# Mutating an antibody Fv against a bacterial antibiotic biosynthesis monooxygenase

Target sequence: MLVNLVFVEVKPDKREEFRFATFANAAESRKESGIARFDVLEEKAEPFRFVLIEVFRDTEAEKKHKETAHYKKWRETVEPMMADDRKSVSCLSIDPPDPEW

Starting Fv (heavy chain H: and light chain L:, each numbered sequentially; target residues take no prefix): VH: QVQLQESGPGLVKPSETLSLTCTVSGYSIGYYDVFGWIRQPPGKGLEWIGSINGVGLSVYNPSLKTRVTISVDTSKNQFSLKLSSVTAADTAVYYCARLVFEIPPDDPSGSEKSFIWGQGTMVTVSS VL: QSALTQPPSASGSPGQSVTISCTGTSSDVGLLNDLSWYQQHPGKAPKLMIYEVSKRPSGVPDRFSGSKSGNTASLTVSGLQAEDEADYYCSSDKLLIFLVFGGGTKLTVL

Structure prediction before any mutation:
Amino acid sequence: MLVNLVFVEVKPDKREEFRFATFANAAESRKESGIARFDVLEEKAEPFRFVLIEVFRDTEAEKKHKETAHYKKWRETVEPMMADDRKSVSCLSIDPPDPEW
Amino acid sequence: QVQLQESGPGLVKPSETLSLTCTVSGYSIGYYDVFGWIRQPPGKGLEWIGSINGVGLSVYNPSLKTRVTISVDTSKNQFSLKLSSVTAADTAVYYCARLVFEIPPDDPSGSEKSFIWGQGTMVTVSS
Amino acid sequence: QSALTQPPSASGSPGQSVTISCTGTSSDVGLLNDLSWYQQHPGKAPKLMIYEVSKRPSGVPDRFSGSKSGNTASLTVSGLQAEDEADYYCSSDKLLIFLVFGGGTKLTVL
């Protein structure tokens, strides 16, 4: 599995808007057959900082995700809310095995 | 078959709180559903008030944000609007609405967006 | 003031075509990316006619079409019929967070 960890810091007055938009994008993303998981987390101590865990079945699935209307709408909507550029770490899954993701 | 119906007092005194309920029928409010409140002053255009989802995350029009609360009650299949400190400028028809996304029958890869609107309810702010 | 500007009125004769414009502010680059059009008859709730600039919901006649060029979206109503006389609103929507409506255009069928 291709696993992206996406780190987002949001302007303090945009936290609720970011949560709303990202909840909607995650729900649509989970409908994509190439996506195994799409998790939205906020940091416990600093709840204007978020972690997205995006699990794609392969690289083609990630490419298709970035071409969807819901991803493009999400990016346009949330980019002005960010206090800094989002950062990501691309990973390959080791455990659990792919069918268990 | 999904229907939305606004209910609440048609007359509210200045400085008091406007309170409306939208009852959803033909459909149970789900976790990912999105609902909104929109108003239209007499003879004027449409204004979005705010939106809420099935888990209670809400966003509001910045011009109204300090006076607005939108809530959802899934046990009653309802969502609500409270607008505090009303003035004559808040006199309007108030609509509740649900955002719907459907897969077109002749395009399984596509999506179709629409709102399902309530009938609207007139609320007058007058002493 | 709305970030979406429409002419207050438009008119045409039966069978003709009319185009209604919706112009966004230049300061919001994507305002027109998810642009919708609503039809509202007197005393009725708005009805969605066009979404995502040019897509029609099921049940909307194909004589309603949408397009955009630069910072202006357009609704074209061809083959005008008396029932097309209504108010028309453009709307921009970013995941229902910033739902913005234009001021509306009253379409008269002569």

All structures here are modeled, so every effect on binding is a prediction rather than a measurement.

## Round 1: L:p.Leu96Ile

L:Leu96, in CDR-L3, only grazes the target's Phe20. Introduce L:p.Leu96Ile and what you get is no real shift in predicted binding. Isoleucine brushes the ring just as lightly, so this marginal contact seems indifferent to where the side chain branches. The starting design remains the parent sequence.

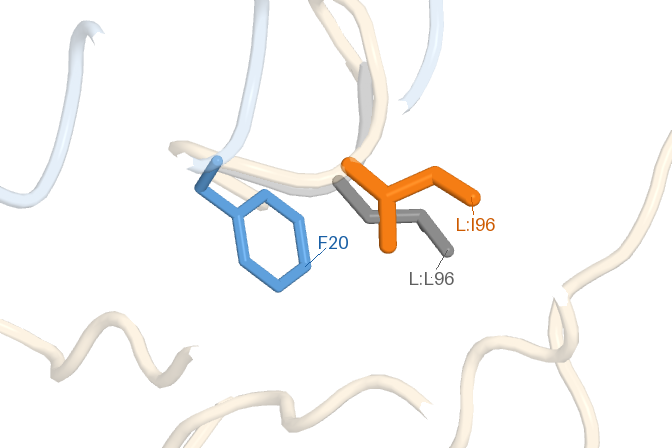
L:p.Leu96Ile beside Phe20, with the old side chain in gray, the new one in orange and the target in blue. Here and below, any dashes link polar atoms that lie close in one sampled model; the text goes by what most predictions agree on, which may be fewer bonds.

## Round 2: L:p.Leu95Ile

The neighboring L:Leu95 rests against Ala21, Lys73 and Trp74. By the model's reckoning, the L:p.Leu95Ile variant is about as good a binder as the parent sequence. Isoleucine keeps these partners and adds Thr77, while H:Tyr31 loses Phe23. Gain and loss may cancel, and the mutation is not kept.

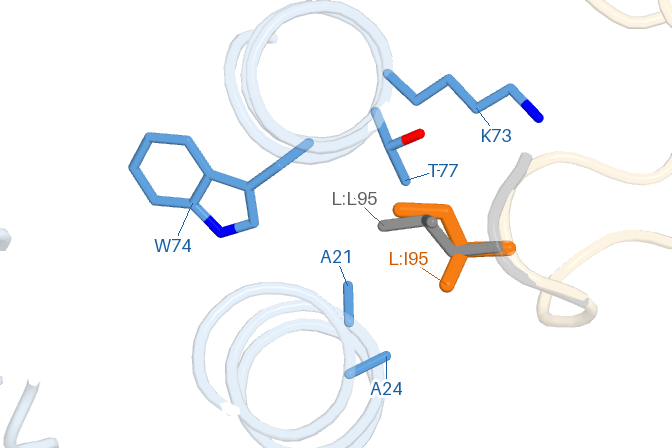
L:p.Leu95Ile among Ala21, Ala24, Lys73, Trp74 and Thr77.

## Round 3: H:p.Asn53Leu

H:Asn53, in CDR-H2, lies against the rings of Phe20 and Phe23. With H:p.Asn53Leu, predicted target engagement is comparable to that of the parent sequence, which stays. Leucine touches the same rings. It resembles asparagine in outline, so shape may matter more here than polarity.

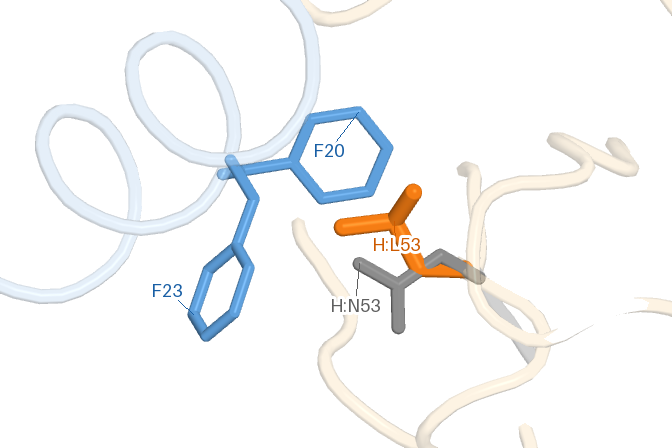
H:p.Asn53Leu with Phe20 and Phe23.

## Round 4: H:p.Val59Ile

H:Val59, also in CDR-H2, contacts Glu17 and Phe20. The H:p.Val59Ile variant is predicted to bind far less avidly than the parent sequence and is dropped. The model cannot place it reliably on the target, leaving no contacts to interpret. One possibility is that the site has no room for an extra methyl group.

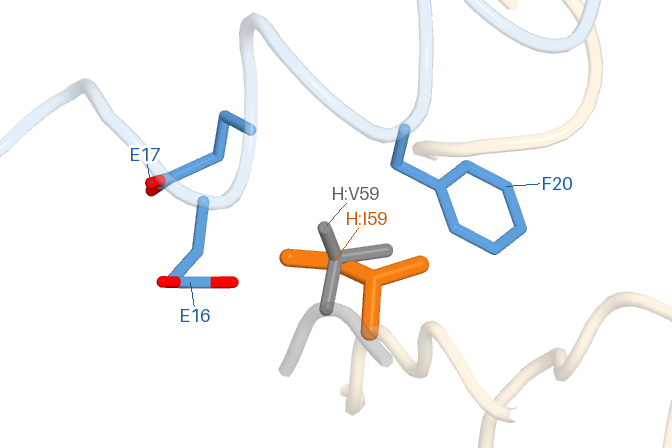
H:p.Val59Ile with Glu16, Glu17 and Phe20.

## Round 5: L:p.Phe98Leu

L:Phe98, in CDR-L3, leans on Met81. The short version for L:p.Phe98Leu: no change in predicted binding. Leucine finds no lasting partner, but a backbone-to-backbone hydrogen bond appears between H:Ser109 and Ala69. Either that compensates or the Met81 contact is worth little. Phenylalanine stays.

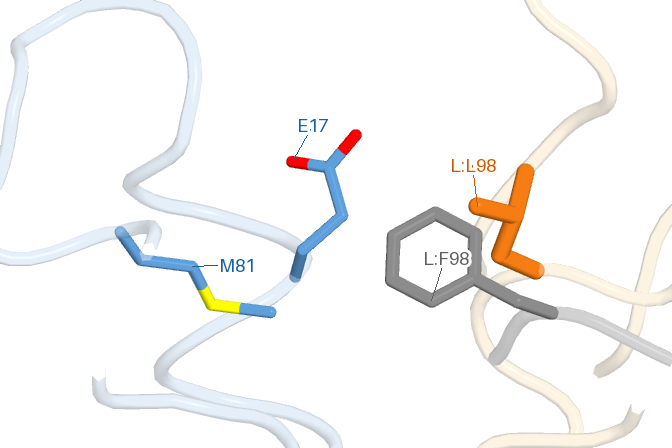
L:p.Phe98Leu with Glu17 and Met81.

## Round 6: H:p.Gly110Leu

H:Gly110, in CDR-H3, has no consistent contact with the target. Introduce H:p.Gly110Leu and what you get is an improvement in predicted binding, making this variant the parent sequence.

Leucine also stays clear of the target. Elsewhere, H:Lys65 gains a hydrogen bond to the Asp13 backbone and L:Lys94 a salt bridge to Glu76, while L:Leu95 and L:Ile97 leave Ala21. Glycine allows unusual backbone freedom, so replacing it may restrain the loop and adjust how the Fv sits.

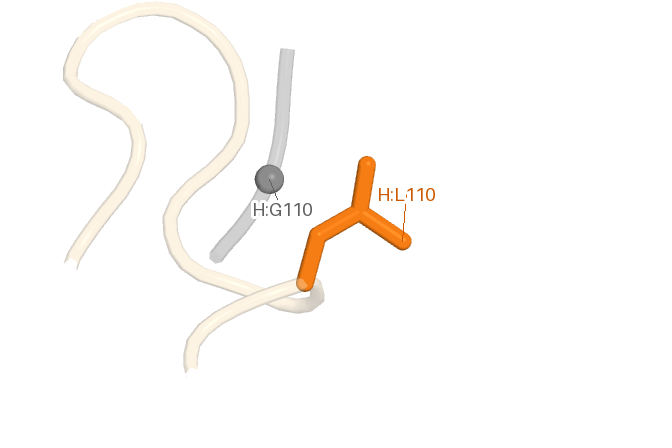
H:p.Gly110Leu, with no target residue near enough to draw.

## Round 7: H:p.Leu57Ser

H:Leu57, in CDR-H2, spans Arg19 and Phe23. By the model's reckoning, the H:p.Leu57Ser variant is a weaker binder than the parent sequence, so leucine stays.

Serine retains only Phe23. H:Tyr31 and H:Tyr32 lose that ring and H:Asn53 loses Phe20, although L:Leu95 regains Ala21. A small polar side chain probably leaves this nonpolar patch underfilled and loosens its neighbors.

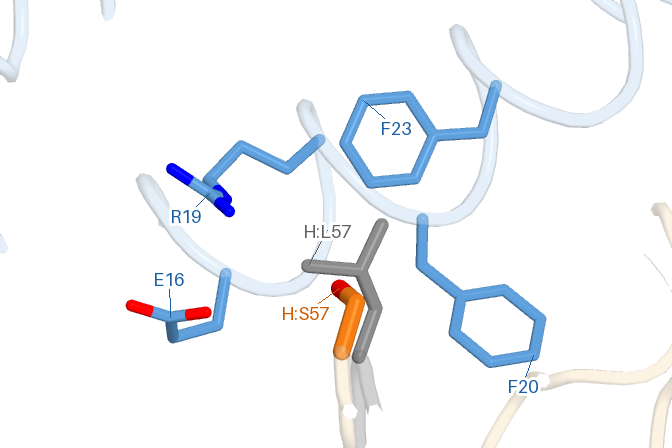
H:p.Leu57Ser with Glu16, Arg19, Phe20 and Phe23.

## Round 8: H:p.Tyr32His

H:Tyr32, in CDR-H1, sits against Phe23 and Ala27 and hydrogen-bonds to Arg30. H:p.Tyr32His leaves predicted engagement comparable to that of the parent sequence and is not adopted.

Histidine preserves the packing but not the hydrogen bond. The links from H:Tyr31 to Phe23, H:Lys65 to Asp13 and L:Lys94 to Glu76 also lapse. This suggests that the ring's packing matters more than these other contacts.

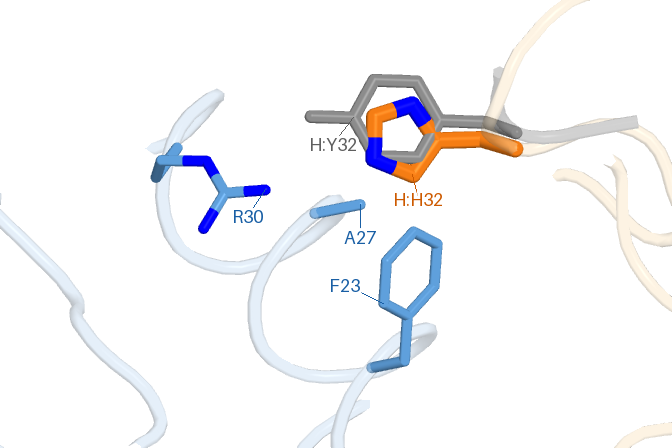
H:p.Tyr32His with Phe23, Ala27 and Arg30.

## Round 9: H:p.Phe101Gln

H:Phe101, in CDR-H3, lies against Lys73. The H:p.Phe101Gln variant is predicted to bind less avidly than the parent sequence and is set aside.

Glutamine holds no target contact. L:Leu95 picks up Thr77, but H:Tyr31 loses Phe23, H:Asn53 loses Phe20 and H:Lys65 loses Asp13. A polar amide may support the loop less well than a hydrophobic side chain.

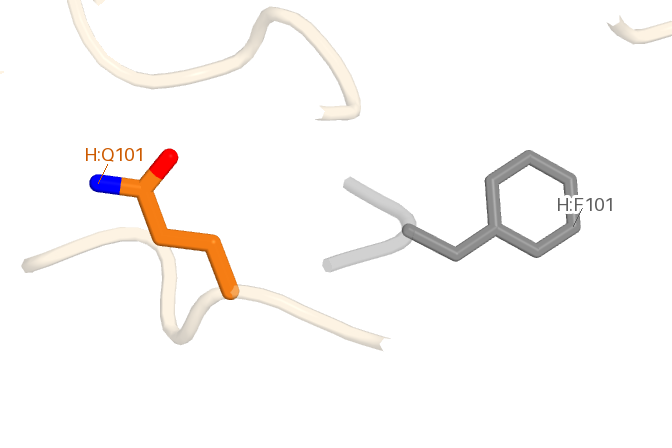
H:p.Phe101Gln, with the old binder laid onto the new pose and no target residue near enough to draw.

## Round 10: H:p.Ile103Ala

H:Ile103, further along CDR-H3, also contacts Lys73. The short version for H:p.Ile103Ala: much worse predicted binding, so isoleucine stays.

Alanine makes no lasting contact, and H:Pro105 leaves Glu32, H:Asn53 leaves Phe20 and H:Lys65 leaves Asp13. New packing of L:Asp34 on Lys73 and L:Leu95 on Ala21 does not compensate. Lysine has a long hydrocarbon stem beneath its charge, and isoleucine plausibly anchors the loop there in a way a lone methyl cannot.

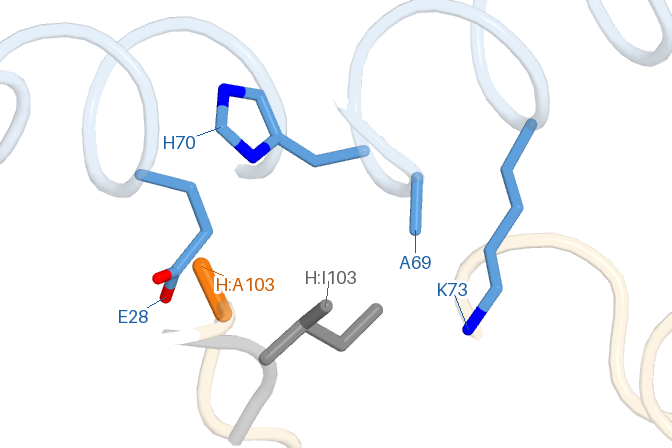
H:p.Ile103Ala with Glu28, Ala69, His70 and Lys73.

## Round 11: L:p.Leu95Ile

This mutation returns in a parent sequence carrying H:Leu110, where L:Leu95 touches Lys73 and Trp74. Introduce L:p.Leu95Ile now and what you get is a steep decline in predicted binding. It is not kept.

Isoleucine adds Ala21, L:Asp34 packs against Lys73 and L:Ile97 reaches Glu17. However, H:Phe101 and H:Ile103 both leave Lys73, the latter turning to Glu28, and H:Lys65 loses Asp13. The altered CDR-H3 may be easier to displace than it was in round 2. A swap that is neutral in one background can be costly in another.

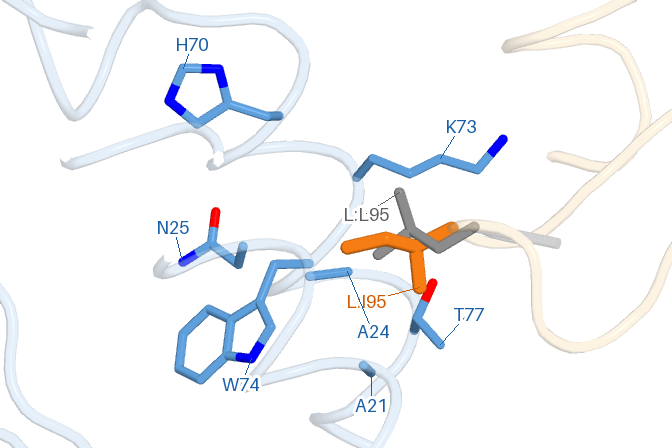
L:p.Leu95Ile among Ala21, Ala24, Asn25, His70, Lys73, Trp74 and Thr77.

## Round 12: H:p.Asn53Val

In the current parent sequence, H:Asn53 rests on Phe20. By the model's reckoning, the H:p.Asn53Val variant is a far weaker binder, and it is discarded.

No dependable docking arrangement emerges. Valine branches closer to the backbone than asparagine or leucine and may fit poorly here, though leucine was tested in an earlier background.

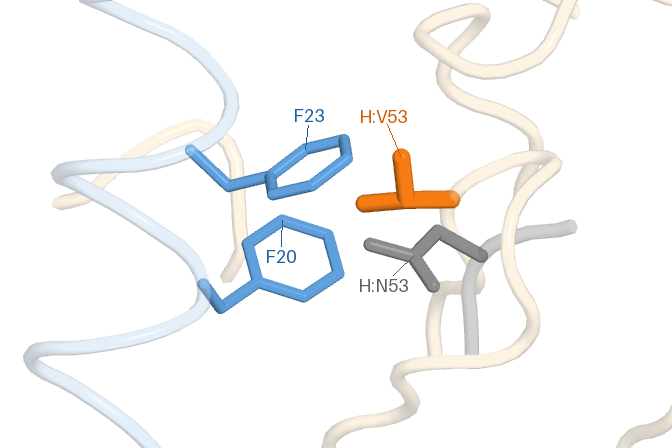
H:p.Asn53Val with Phe20 and Phe23.

## Round 13: L:p.Phe98Val

L:Phe98 now touches both Glu17 and Met81. With L:p.Phe98Val, predicted engagement is reduced relative to the parent sequence, so phenylalanine stays.

Valine holds neither partner. H:Ile103 trades Lys73 for His70, and the Asp13 hydrogen bond and Glu76 salt bridge disappear, although L:Leu95 gains Ala21 and L:Ile97 gains Glu17. Leucine also lost contact in round 5 without a penalty, so valine's smaller, differently branched shape or the changed background may be responsible.

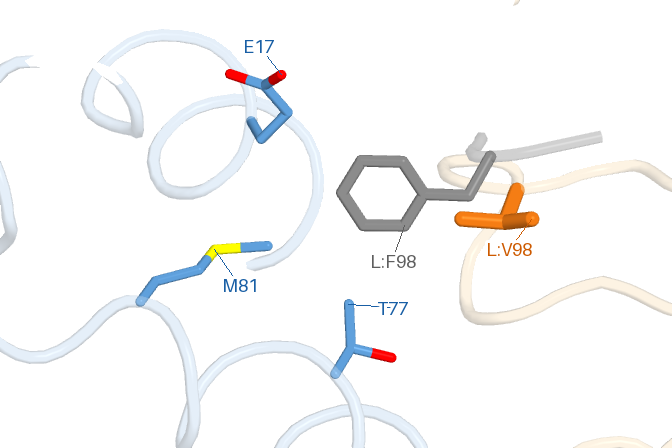
L:p.Phe98Val with Glu17, Thr77 and Met81.

## Round 14: H:p.Phe101Leu

H:Phe101 still lies against Lys73. The H:p.Phe101Leu variant is predicted to bind more avidly than the parent sequence, and takes its place.

Like glutamine, leucine has no stable target contact. This time H:Ile103 gains Ala69 and His70, and L:Leu95 gains Thr77, while the links from H:Tyr31 to Phe23, H:Lys65 to Asp13 and L:Lys94 to Glu76 fade. Touching Lys73 from position 101 therefore looks dispensable. A smaller side chain that remains hydrophobic may support the loop while letting H:Ile103 settle against the target.

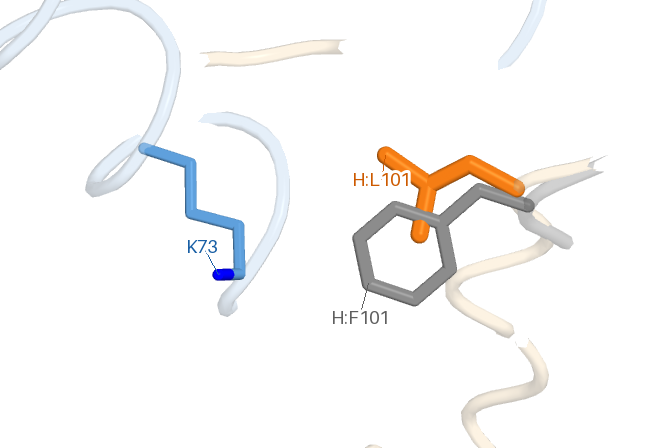
H:p.Phe101Leu with Lys73.

## Round 15: L:p.Gly30Arg

L:Gly30, in CDR-L1, just skims Glu76. The short version for L:p.Gly30Arg: no change in predicted binding, and glycine stays.

Arginine lies against Glu76 without forming a salt bridge, while L:Lys94 recovers its own bridge to that residue. Exposed charges are already well solvated by water, which may explain why these additions bring no clear benefit.

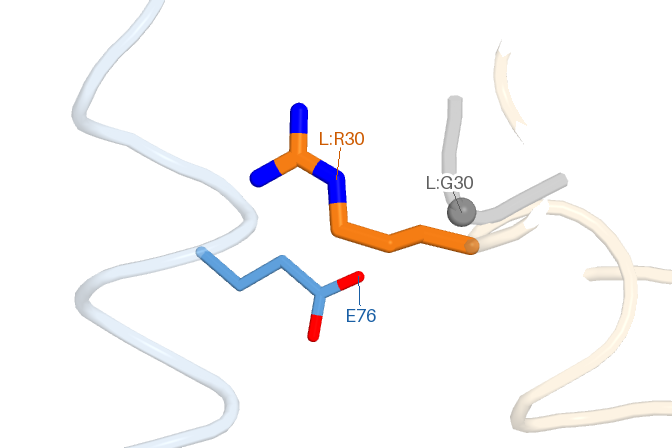
L:p.Gly30Arg beside Glu76.

## Round 16: H:p.Ser51Gly

H:Ser51, in CDR-H2, sits against Phe20. Introduce H:p.Ser51Gly and what you get is a large decline in predicted binding, so serine is retained.

Glycine hardly reaches the ring. L:Ile97 gains Thr77, but H:Ile103 loses Ala69 and Lys73, and H:Pro105 loses Glu32. Removing even this small side chain may open a gap at Phe20 or loosen the backbone, with effects extending to CDR-H3.

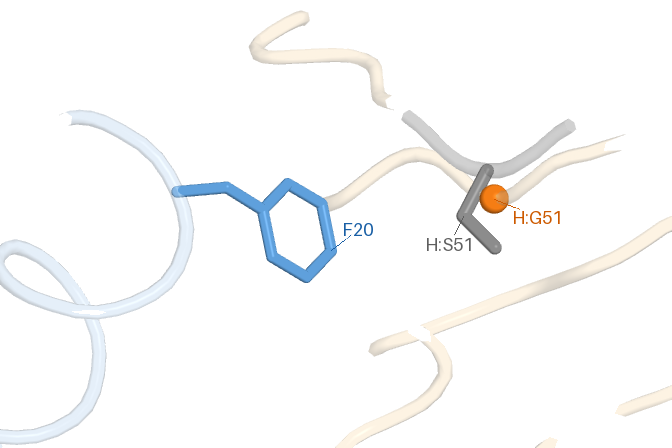
H:p.Ser51Gly beside Phe20.

## Round 17: H:p.Val55Arg

H:Val55, in CDR-H2, contacts Phe23. By the model's reckoning, the H:p.Val55Arg variant is a stronger binder than the parent sequence, and it is carried forward.

Arginine keeps Phe23, while H:Tyr31 regains that ring and H:Lys65 regains the Asp13 backbone. The new positive charge sits close to Arg19, which would ordinarily be unfavorable. Arginine's long stem and flat guanidinium group can both pack against aromatic rings, perhaps outweighing the repulsion, but the contacts only partly explain the gain.

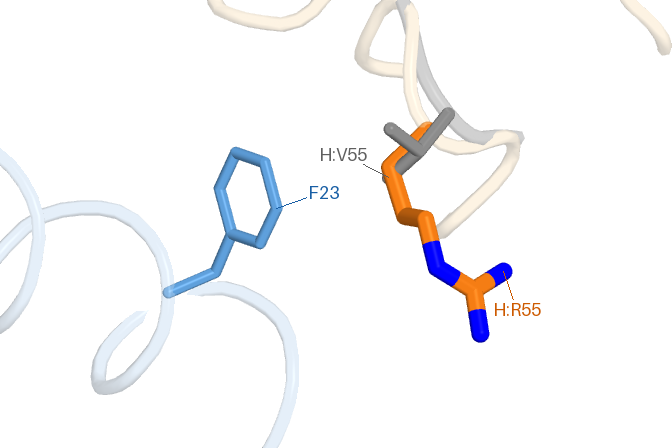
H:p.Val55Arg beside Phe23.

## Round 18: L:p.Phe98Lys

In this parent sequence, L:Phe98 rests against Glu17. With L:p.Phe98Lys, predicted engagement is reduced, and the mutation is not adopted.

Lysine forms no salt bridge with Glu17 and instead lies near the target's Lys14. Like-charge repulsion, with no packing to offset it, is a plausible cause.

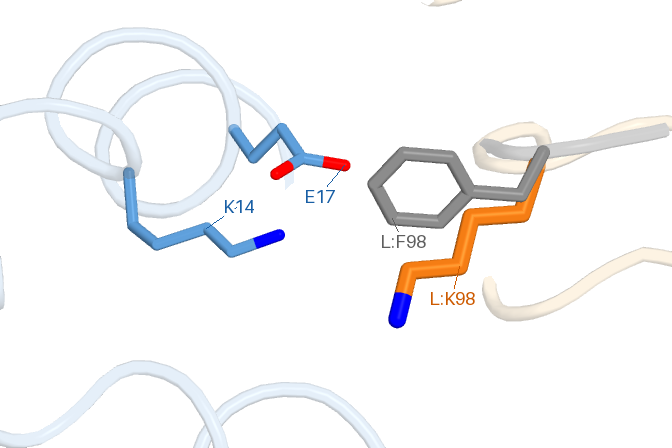
L:p.Phe98Lys with Lys14 and Glu17.

## The resulting design

The best design is H:p.Val55Arg/p.Phe101Leu/p.Gly110Leu, with the light chain unchanged. It is predicted to bind far better than the starting Fv, and its interface is modeled with confidence.

Final sequence: VH: QVQLQESGPGLVKPSETLSLTCTVSGYSIGYYDVFGWIRQPPGKGLEWIGSINGRGLSVYNPSLKTRVTISVDTSKNQFSLKLSSVTAADTAVYYCARLVLEIPPDDPSLSEKSFIWGQGTMVTVSS VL: QSALTQPPSASGSPGQSVTISCTGTSSDVGLLNDLSWYQQHPGKAPKLMIYEVSKRPSGVPDRFSGSKSGNTASLTVSGLQAEDEADYYCSSDKLLIFLVFGGGTKLTVL

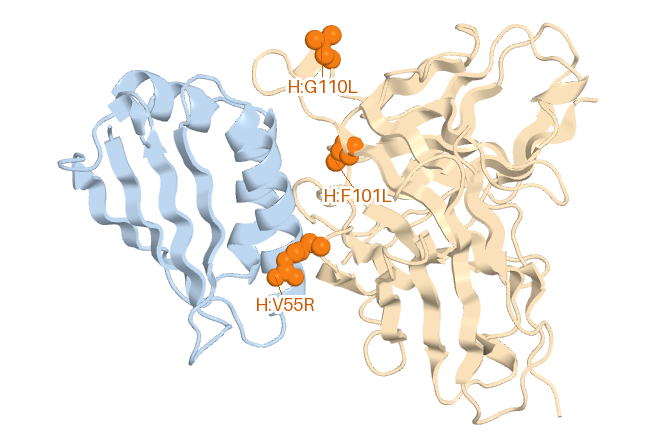
The whole final complex, with the target in pale blue, the binder in pale orange and the side chains that differ from the start as orange spheres.

## What this target wants from a binder

The predictions favor close packing around the target's helical residues Phe20 and Phe23, largely supplied by CDR-H2. They prefer serine to glycine at H:51, valine to isoleucine at H:59 and leucine to serine at H:57. Asparagine suits H:53, where leucine is tolerated in the starting background, and arginine improves on valine at H:55. H:32 accepts either tyrosine or histidine against Phe23 and Ala27.

A second patch centers on Lys73. Here the predictions favor a bulky aliphatic side chain at H:103, against Ala69, His70 and Lys73, and leucine at L:95, against Lys73 and Trp74. Leucines at H:101 and H:110 help without steadily touching the target, probably by shaping CDR-H3. At L:98, beside Glu17, no tested replacement betters phenylalanine.

Salt bridges from H:Lys65 to Glu17 and L:Asp34 to Lys73 accompany this packing, though no mutation tests them directly. Extra contacts with Glu76 bring no clear predicted gain.

The models disfavor trimming H:Ser51, H:Leu57 or H:Ile103, glutamine at H:101, and lysine at L:98 near Lys14. They also caution against assuming that a β-branched residue is a safe substitute: valine at H:53 or L:98 and isoleucine at H:59 all lower predicted binding, as does isoleucine at L:95 once H:Leu110 is present.